Target, a DUF3168 domain-containing protein from Bacillaceae: MIEIRKVIQAHLKSIHPRVFFMKATETVQYPYIVYEINITYIEDDQQMITLDVDGWDNNGDTAPLELLMDSISKTLNKKIIINDYLAMFINLDRKFPLADPDPQINRRKYIFTGRLYERDIPKTIKFSKGSDT

Starting antibody Fv: VH: EVQLVQSGAEVKKPGESLKISCKGSGYTDKFIFIGWVRQMPGKGLEWMGIILLPGGETRYSPSFQGQVTISADKSITTAYLQWSSLKASDTAMYYCARLSFGIDEFDMYWGQGTLVTVSS VL: DIVMTQTPLSSPVTLGQPASISCRSSQSLLPDDGSNSLSWLQQRPGQPPRLLIYKISNRFSGVPDRFSGSGAGTDFTLKISRVEAEDVGVYYCMQNLASNPTFGGGTKVEIK

In silico complex, binder last:
Amino acid sequence: MIEIRKVIQAHLKSIHPRVFFMKATETVQYPYIVYEINITYIEDDQQMITLDVDGWDNNGDTAPLELLMDSISKTLNKKIIINDYLAMFINLDRKFPLADPDPQINRRKYIFTGRLYERDIPKTIKFSKGSDT
Amino acid sequence: EVQLVQSGAEVKKPGESLKISCKGSGYTDKFIFIGWVRQMPGKGLEWMGIILLPGGETRYSPSFQGQVTISADKSITTAYLQWSSLKASDTAMYYCARLSFGIDEFDMYWGQGTLVTVSS
Amino acid sequence: DIVMTQTPLSSPVTLGQPASISCRSSQSLLPDDGSNSLSWLQQRPGQPPRLLIYKISNRFSGVPDRFSGSGAGTDFTLKISRVEAEDVGVYYCMQNLASNPTFGGGTKVEIK
């Protein structure tokens, strides 16, 4: 989970500075992004990932938030993400607005789904900083 | 150890279908990537696409999207490259390569190549 | 797509002398997520390609130590400290940072 969060956080932060896992603090400036990660285990050690990306804004004009969310989609849709710990293939699955009890708040939710493969504990963590020759 | 054995050379006519194979052995990784690479006569290497095994997720290079189909069997031993209708311009050497990204790229191994000749 | 540009296109070298091959990417290959992977391949005449160098500077198993890789950002170099007859062939750089790997155009190394 933590390695998955690091990778997703890095990709989202490449587009927007205010990106939070699960929830944001009350001191956060609009717009901001909140994301959630859901993992479903399937047969043969395979995993399905669902990435829920929720954009928040208090602007009366919704176009800036929509452009932000489309930029995120362009970055993540059909993405292959590979590092020492994992590989994932993700695609845009759905996008839709969300109602908020506060009528000044606009929300846009994009859902990405895909396959996730996690490596066992990577050997390189144990040896990557060694001076052994 | 790790070996990639491709199917034999093919001589085809324009409009015919073709499916070539890349069979791997000696796998030690939990998941692997199989890539397909085209080399036209006297030209450099061109990446066509990749498949992640065992899940079967594919990604194609833009110039090959819709031109070929990359697939694999469920046992993660064989990947395929397929044309529904060959063109004379498909005449080339086709390589498969096994890739292991992340920790060790030392698992990058190449098949021997499959020569495909498409002529009237 | 990331364009990989190799220079020179051809490198005739006297036996035992060094050779240097440059590869330049159209974008930086050092992403924050650590997925950067710049590789060098060798294709001897009539043979499939083989991996020489991975992750910029690491020699693949069985590759002689006369091969070395270096670079950062957009500029990368493969060096052969003393060219041997068996080093004749075409050398390619390859990037696989994004979902669409790309090759350089190749550099032919040949003996004068």

The site centered on target strands bearing Ile80, Ile82, Phe89 and Tyr117, a largely hydrophobic patch bordered by the charged Asp84, Arg115 and Arg119. Below, antibody residues are marked HC (heavy chain) or LC (light chain) and numbered sequentially along each chain, while unmarked residues belong to the target. All structures and binding effects were model predictions, and experiments might show otherwise. Each trial was compared with the parent sequence, meaning the best design up to that point.

## Trial 1: HC F101H

HC F101H replaced a phenylalanine that rested against Ile82. Predicted binding resembled that of the parent sequence, which was retained. The histidine still touched Ile82, reached Asn83 and made hydrogen bonds with the Ile82 backbone and, through its own backbone, Arg119. These polar gains may have merely offset the loss of a more hydrophobic ring.

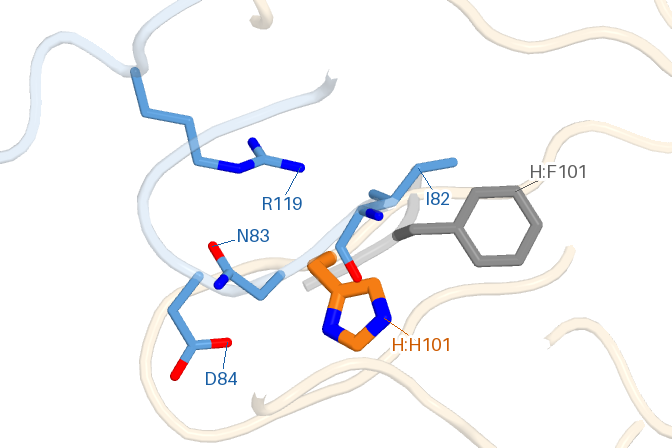
HC F101H, with the old side chain in gray, the new one in orange and target Ile82, Asn83, Asp84 and Arg119 in blue. Only one of the repeated predictions is pictured each time, with dashes for its possible hydrogen bonds; some don't hold up in repeat predictions, and the text doesn't count them.

## Trial 2: HC L52E and F101Y

HC L52E changed a leucine lying against Phe89 and Tyr117, and HC F101Y added a hydroxyl to the ring beside Ile82. Binding was expected to be weaker than the parent sequence's. No reliable pose emerged. Placing a charge against two aromatic rings could have been costly, but the changes were not tested separately.

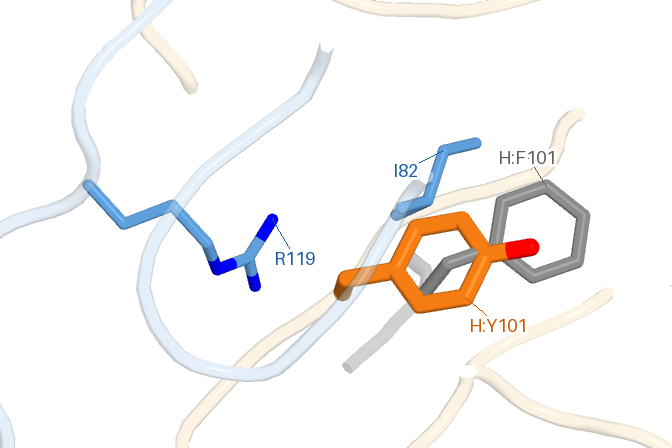
HC F101Y with target Ile82 and Arg119.

## Trial 3: HC E57K

HC E57K reversed the charge of a glutamate that formed a salt bridge with Arg115, touched Phe89 and hydrogen-bonded to Tyr117. Modelled recognition of the target was poorer than in the parent sequence. The variant could not be placed with confidence, though lysine would presumably turn attraction to Arg115 into repulsion.

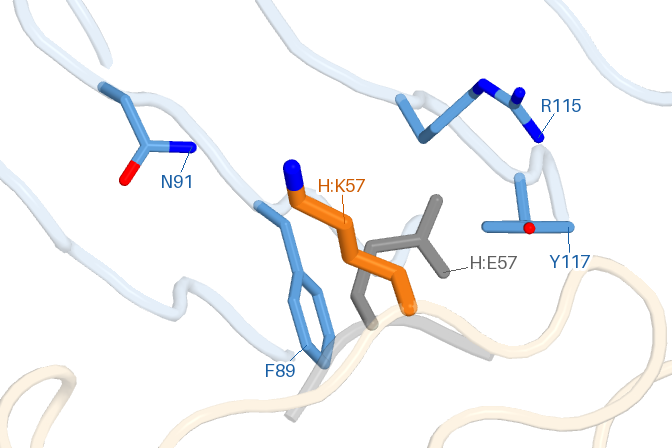
HC E57K with target Phe89, Asn91, Arg115 and Tyr117.

## Trial 4: HC I103D

HC I103D put aspartate in place of an isoleucine that contacted Pro122. Predicted binding surpassed that of the parent sequence, and the change was carried forward.

The antibody shifted, setting HC Asp103 against Asn83 and Asp84. It made two hydrogen bonds with Asp84, one using each residue's backbone. HC Phe31 also reached Leu86, and HC Ser100 and HC Glu105 engaged Lys123. Together these gains apparently outweighed the closeness of two negative charges and the loss of the salt bridge from LC Lys55 to Asp84.

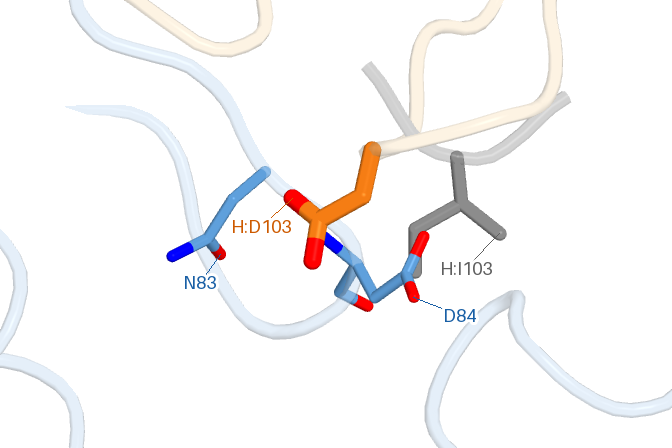
HC I103D with target Asn83 and Asp84, the old binder laid onto the new pose.

## Trial 5: HC S100M

HC S100M replaced the serine that hydrogen-bonded to Lys123. The variant was expected to bind more weakly than the parent sequence. Methionine only grazed Arg119, and the pose moved, breaking the bonds from HC Gly55 to Tyr117 and from HC Asp103 to the Asp84 backbone. A small polar residue probably suited this loop better.

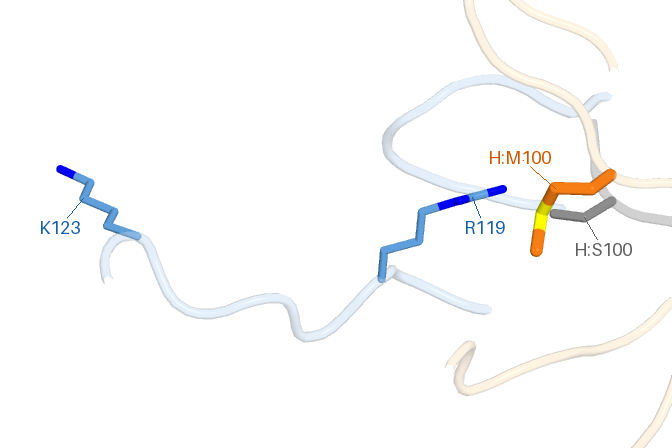
HC S100M with target Arg119 and Lys123.

## Trial 6: HC D103G

HC D103G removed the side chain nestled against Asn83 and Asp84. Computed recognition was poorer than in the parent sequence. Glycine made no lasting contact, and the shifted antibody lost the Leu86 and Lys123 contacts gained in trial 4. This suggested that aspartate had contributed something beyond relief from isoleucine's bulk.

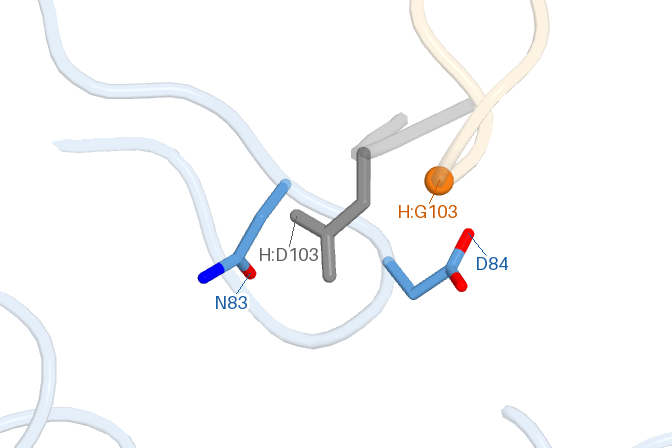
HC D103G with target Asn83 and Asp84.

## Trial 7: HC D104Y

HC D104Y exchanged an aspartate, salt-bridged to Lys129, for tyrosine. Predicted binding trailed that of the parent sequence. The ring found no stable partner, and as the pose shifted, neighboring HC Asp103 lost part of its hold on Asp84. The salt bridge may have helped position the whole loop.

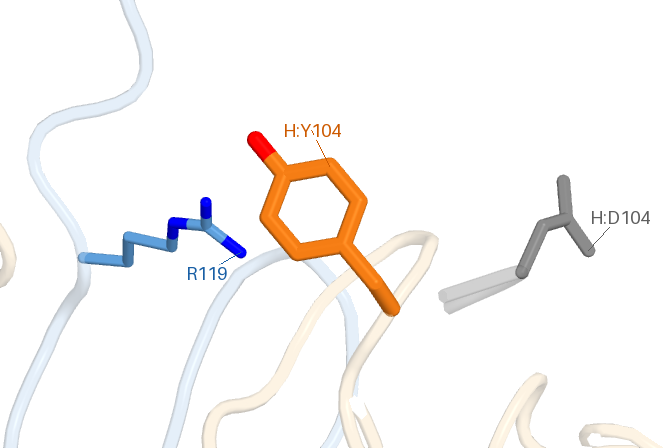
HC D104Y with target Arg119, the old binder laid onto the new pose.

## Trial 8: HC D29Y

HC D29Y replaced the aspartate paired with Arg119. Binding was expected to be weaker than the parent sequence's. The complex was too uncertain to read contacts from, but a neutral tyrosine could not preserve the salt bridge, which offered a likely explanation.

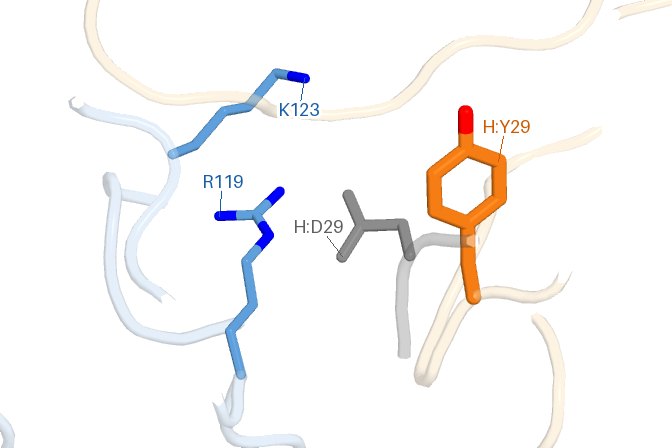
HC D29Y with target Arg119 and Lys123, the variant laid onto the earlier pose.

## Trial 9: HC G55L and R59W

HC G55L enlarged a glycine whose backbone hydrogen-bonded to Tyr117, while HC R59W replaced an arginine lying against Phe89. Modelled recognition fell below that of the parent sequence. No trustworthy pose was obtained. Either bulky residue might have crowded the interface, and neither could be singled out.

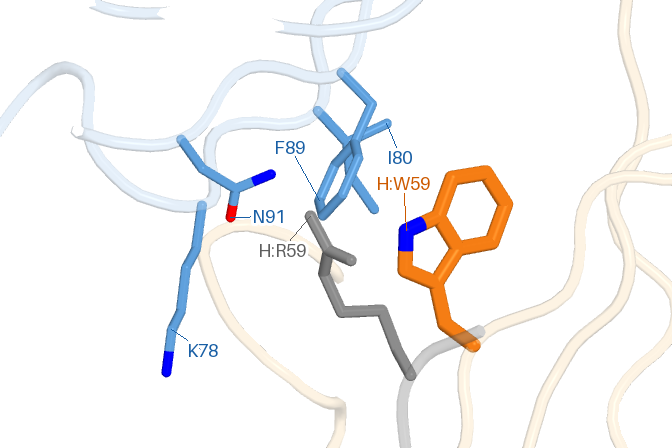
HC R59W with target Lys78, Ile80, Phe89 and Asn91.

## Trial 10: HC L99I and D103E

HC L99I altered a leucine with no persistent target contact, and HC D103E lengthened the acid beside Asn83 and Asp84. Computed binding trailed that of the parent sequence. In a shifted pose, the isoleucine remained disengaged, while the glutamate left Asp84 and only brushed Arg119 and Lys126. The extra methylene may have spoiled a close fit, although HC L99I could also have reshaped the loop.

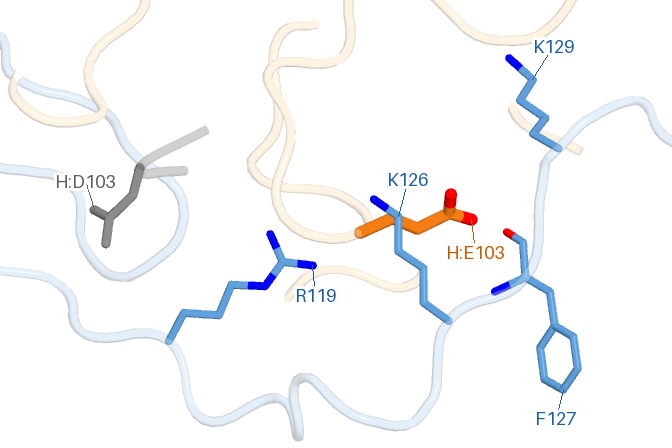
HC D103E with target Arg119, Lys126, Phe127 and Lys129, the old binder laid onto the new pose.

## Trial 11: HC L52F

HC L52F substituted phenylalanine for the leucine against Phe89 and Tyr117. Binding was expected to be stronger than the parent sequence's, and the change was kept. The ring held both contacts and added Ala87. Tyr117 lost its hydrogen bond with HC Gly55 but gained one with HC Glu57. A broader nonpolar surface probably suited this aromatic patch, consistent with the poor showing of the variant that carried glutamate here.

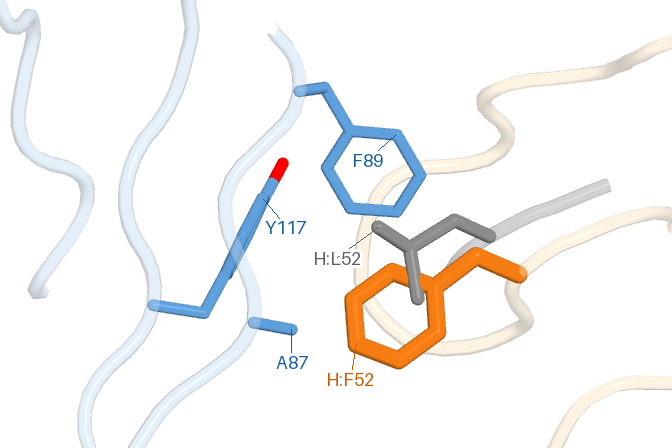
HC L52F with target Ala87, Phe89 and Tyr117.

## Trial 12: LC D32V and L97D

LC D32V replaced an aspartate that skimmed Ala10, His11 and Ser14, and LC L97D replaced a leucine that scarcely reached Lys79. Predicted recognition improved over the parent sequence, and both changes were carried forward.

LC Val32 settled against the helical residues Ala10 and His11, and LC Asp97 formed a salt bridge with Lys79. HC Arg59 and LC Ser99 gained hydrogen bonds to the target backbone, while two interactions with Lys123 and the HC Phe52 contact with Ala87 disappeared. Both new side chains seemed better matched to their neighbors, but their separate contributions remained unknown.

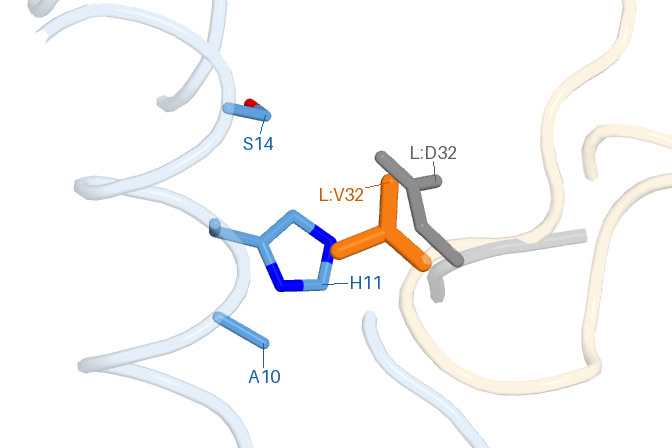
LC D32V with target Ala10, His11 and Ser14.

## Trial 13: HC F101Y and E105K

HC F101Y modified the residue that touched Ile82 and now bonded to Arg119 through its backbone. HC E105K replaced a glutamate resting on Phe127. Modelled binding resembled that of the parent sequence, so neither was adopted. Tyrosine preserved both interactions, whereas lysine made no sustained contact. Tolerance of tyrosine here hinted that HC L52E had been the liability in trial 2, though the backgrounds differed.

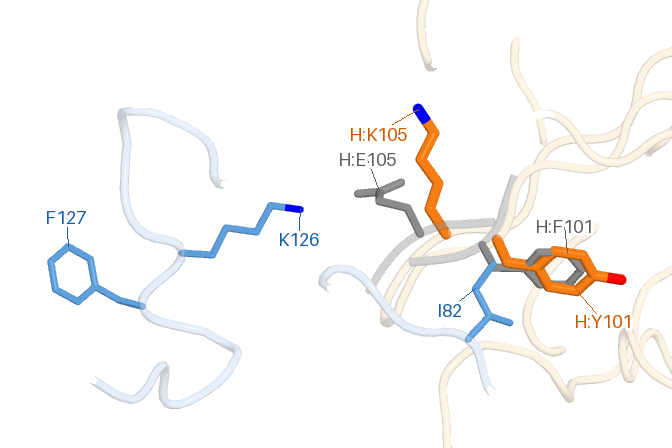
HC F101Y and HC E105K with target Ile82, Lys126 and Phe127.

## Trial 14: HC T28F

HC T28F replaced a threonine that had no regular partner on the target. Binding was expected to be on par with the parent sequence's, and the change was not kept. Phenylalanine found no partner either. Elsewhere, new bonds to Asp120 and Lys123 came with the loss of one to the Asp84 backbone, perhaps cancelling out.

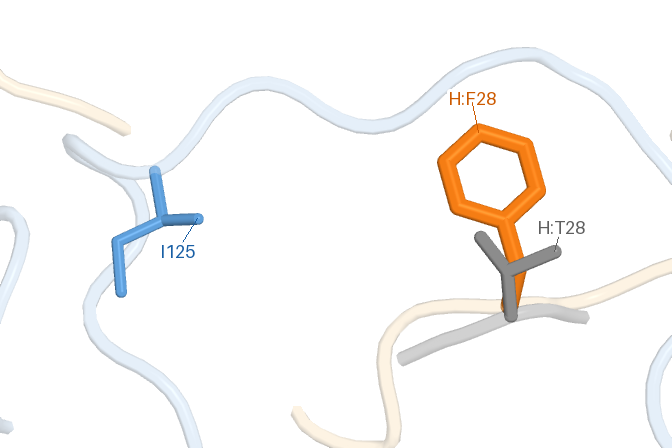
HC T28F with target Ile125.

## Trial 15: HC F101V and D107T

HC F101V shrank the side chain against Ile82, and HC D107T replaced an aspartate touching Phe127. Computed recognition was poorer than in the parent sequence. Valine kept the Ile82 contact and the backbone bond to Arg119, while threonine lost Phe127. Valine may have covered less surface than a ring, but the contacts did not establish which change mattered.

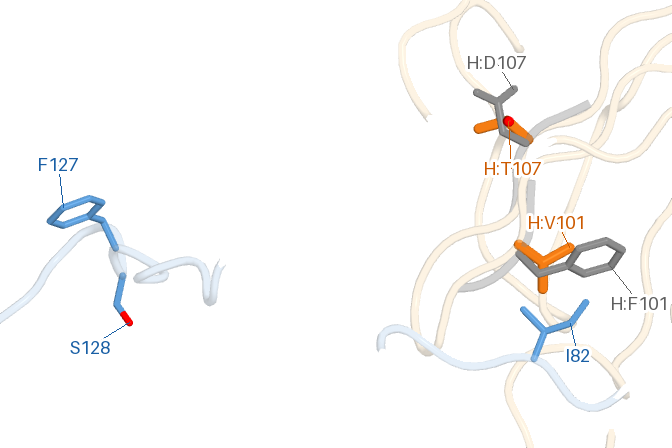
HC F101V and HC D107T with target Ile82, Phe127 and Ser128.

## Trial 16: HC D107S

HC D107S changed only the aspartate beside Phe127. Predicted binding resembled that of the parent sequence, which stayed in place. Serine also lost Phe127, so that contact appeared dispensable. This pointed toward valine as the problem in trial 15, without excluding an effect specific to threonine.

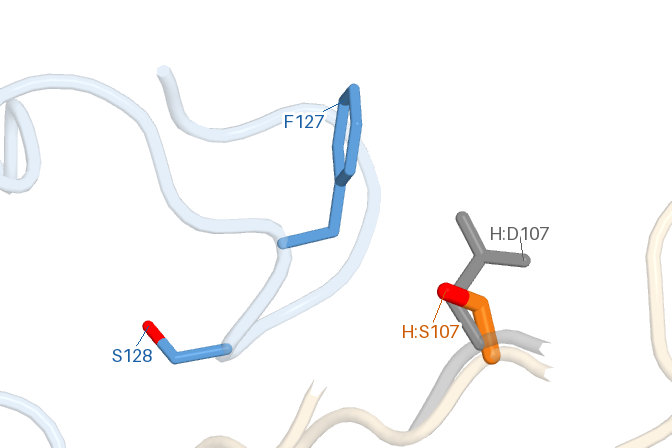
HC D107S with target Phe127 and Ser128.

## Trial 17: HC T28Y

HC T28Y put tyrosine in place of the threonine that lacked a steady contact. Expected binding was on par with the parent sequence's, and threonine was retained. The tyrosine only brushed Lys123, and HC Ser100 regained its hydrogen bond to that lysine. The position was probably too peripheral for either aromatic residue to help.

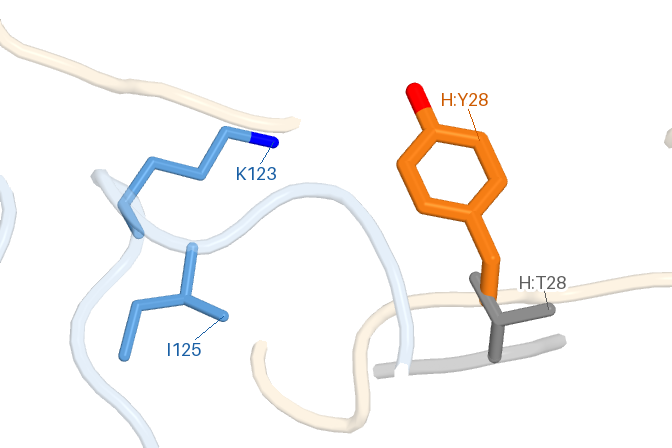
HC T28Y with target Lys123 and Ile125.

## The best design and what the target favored

The best design came from trial 12 and combined HC L52F, HC I103D, LC D32V and LC L97D. Its predicted binding was far better than that of the starting antibody, and its interface was modelled with confidence.

Final sequence: VH: EVQLVQSGAEVKKPGESLKISCKGSGYTDKFIFIGWVRQMPGKGLEWMGIIFLPGGETRYSPSFQGQVTISADKSITTAYLQWSSLKASDTAMYYCARLSFGDDEFDMYWGQGTLVTVSS VL: DIVMTQTPLSSPVTLGQPASISCRSSQSLLPVDGSNSLSWLQQRPGQPPRLLIYKISNRFSGVPDRFSGSGAGTDFTLKISRVEAEDVGVYYCMQNDASNPTFGGGTKVEIK

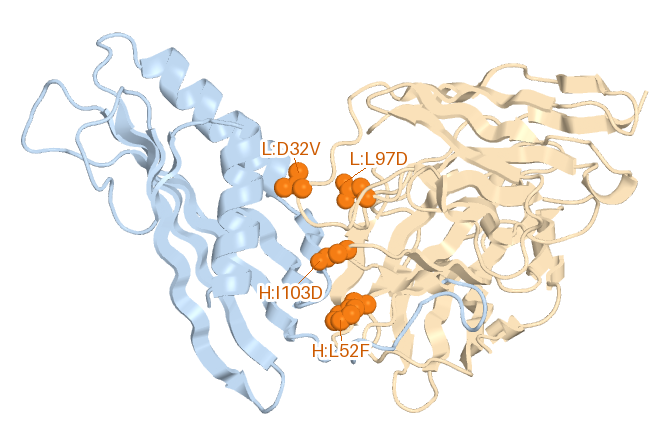
The final complex, with the target in pale blue, the antibody in pale orange and side chains that differ from the start as orange spheres.

The predictions favored an aromatic core over the target's strands. HC Phe31 covered Ala87 and Tyr117, HC Phe33 met Ile80, Ile82 and Phe89, and HC Phe52 lay against Phe89 and Tyr117. HC position 101 appeared to want a ring beside Ile82, with phenylalanine, histidine and tyrosine all tolerated.

Around that core, the models favored acids near the target's basic residues, at HC positions 29, 57 and 104. They also preferred a small polar serine at HC position 100 and a short, hydrogen-bonding aspartate at HC position 103, even beside Asp84. On the light chain, they favored the combination of nonpolar LC Val32 against the helix and acidic LC Asp97 opposite Lys79.

The predictions argued against replacing those heavy-chain acids with lysine, tyrosine or glycine where each was tried, and against methionine at HC position 100. Paired changes gave less certain warnings about charge at HC position 52, bulk at HC positions 55 and 59, valine at HC position 101 and a longer acid at HC position 103. Changes at HC positions 28, 105 and 107 offered no predicted gain.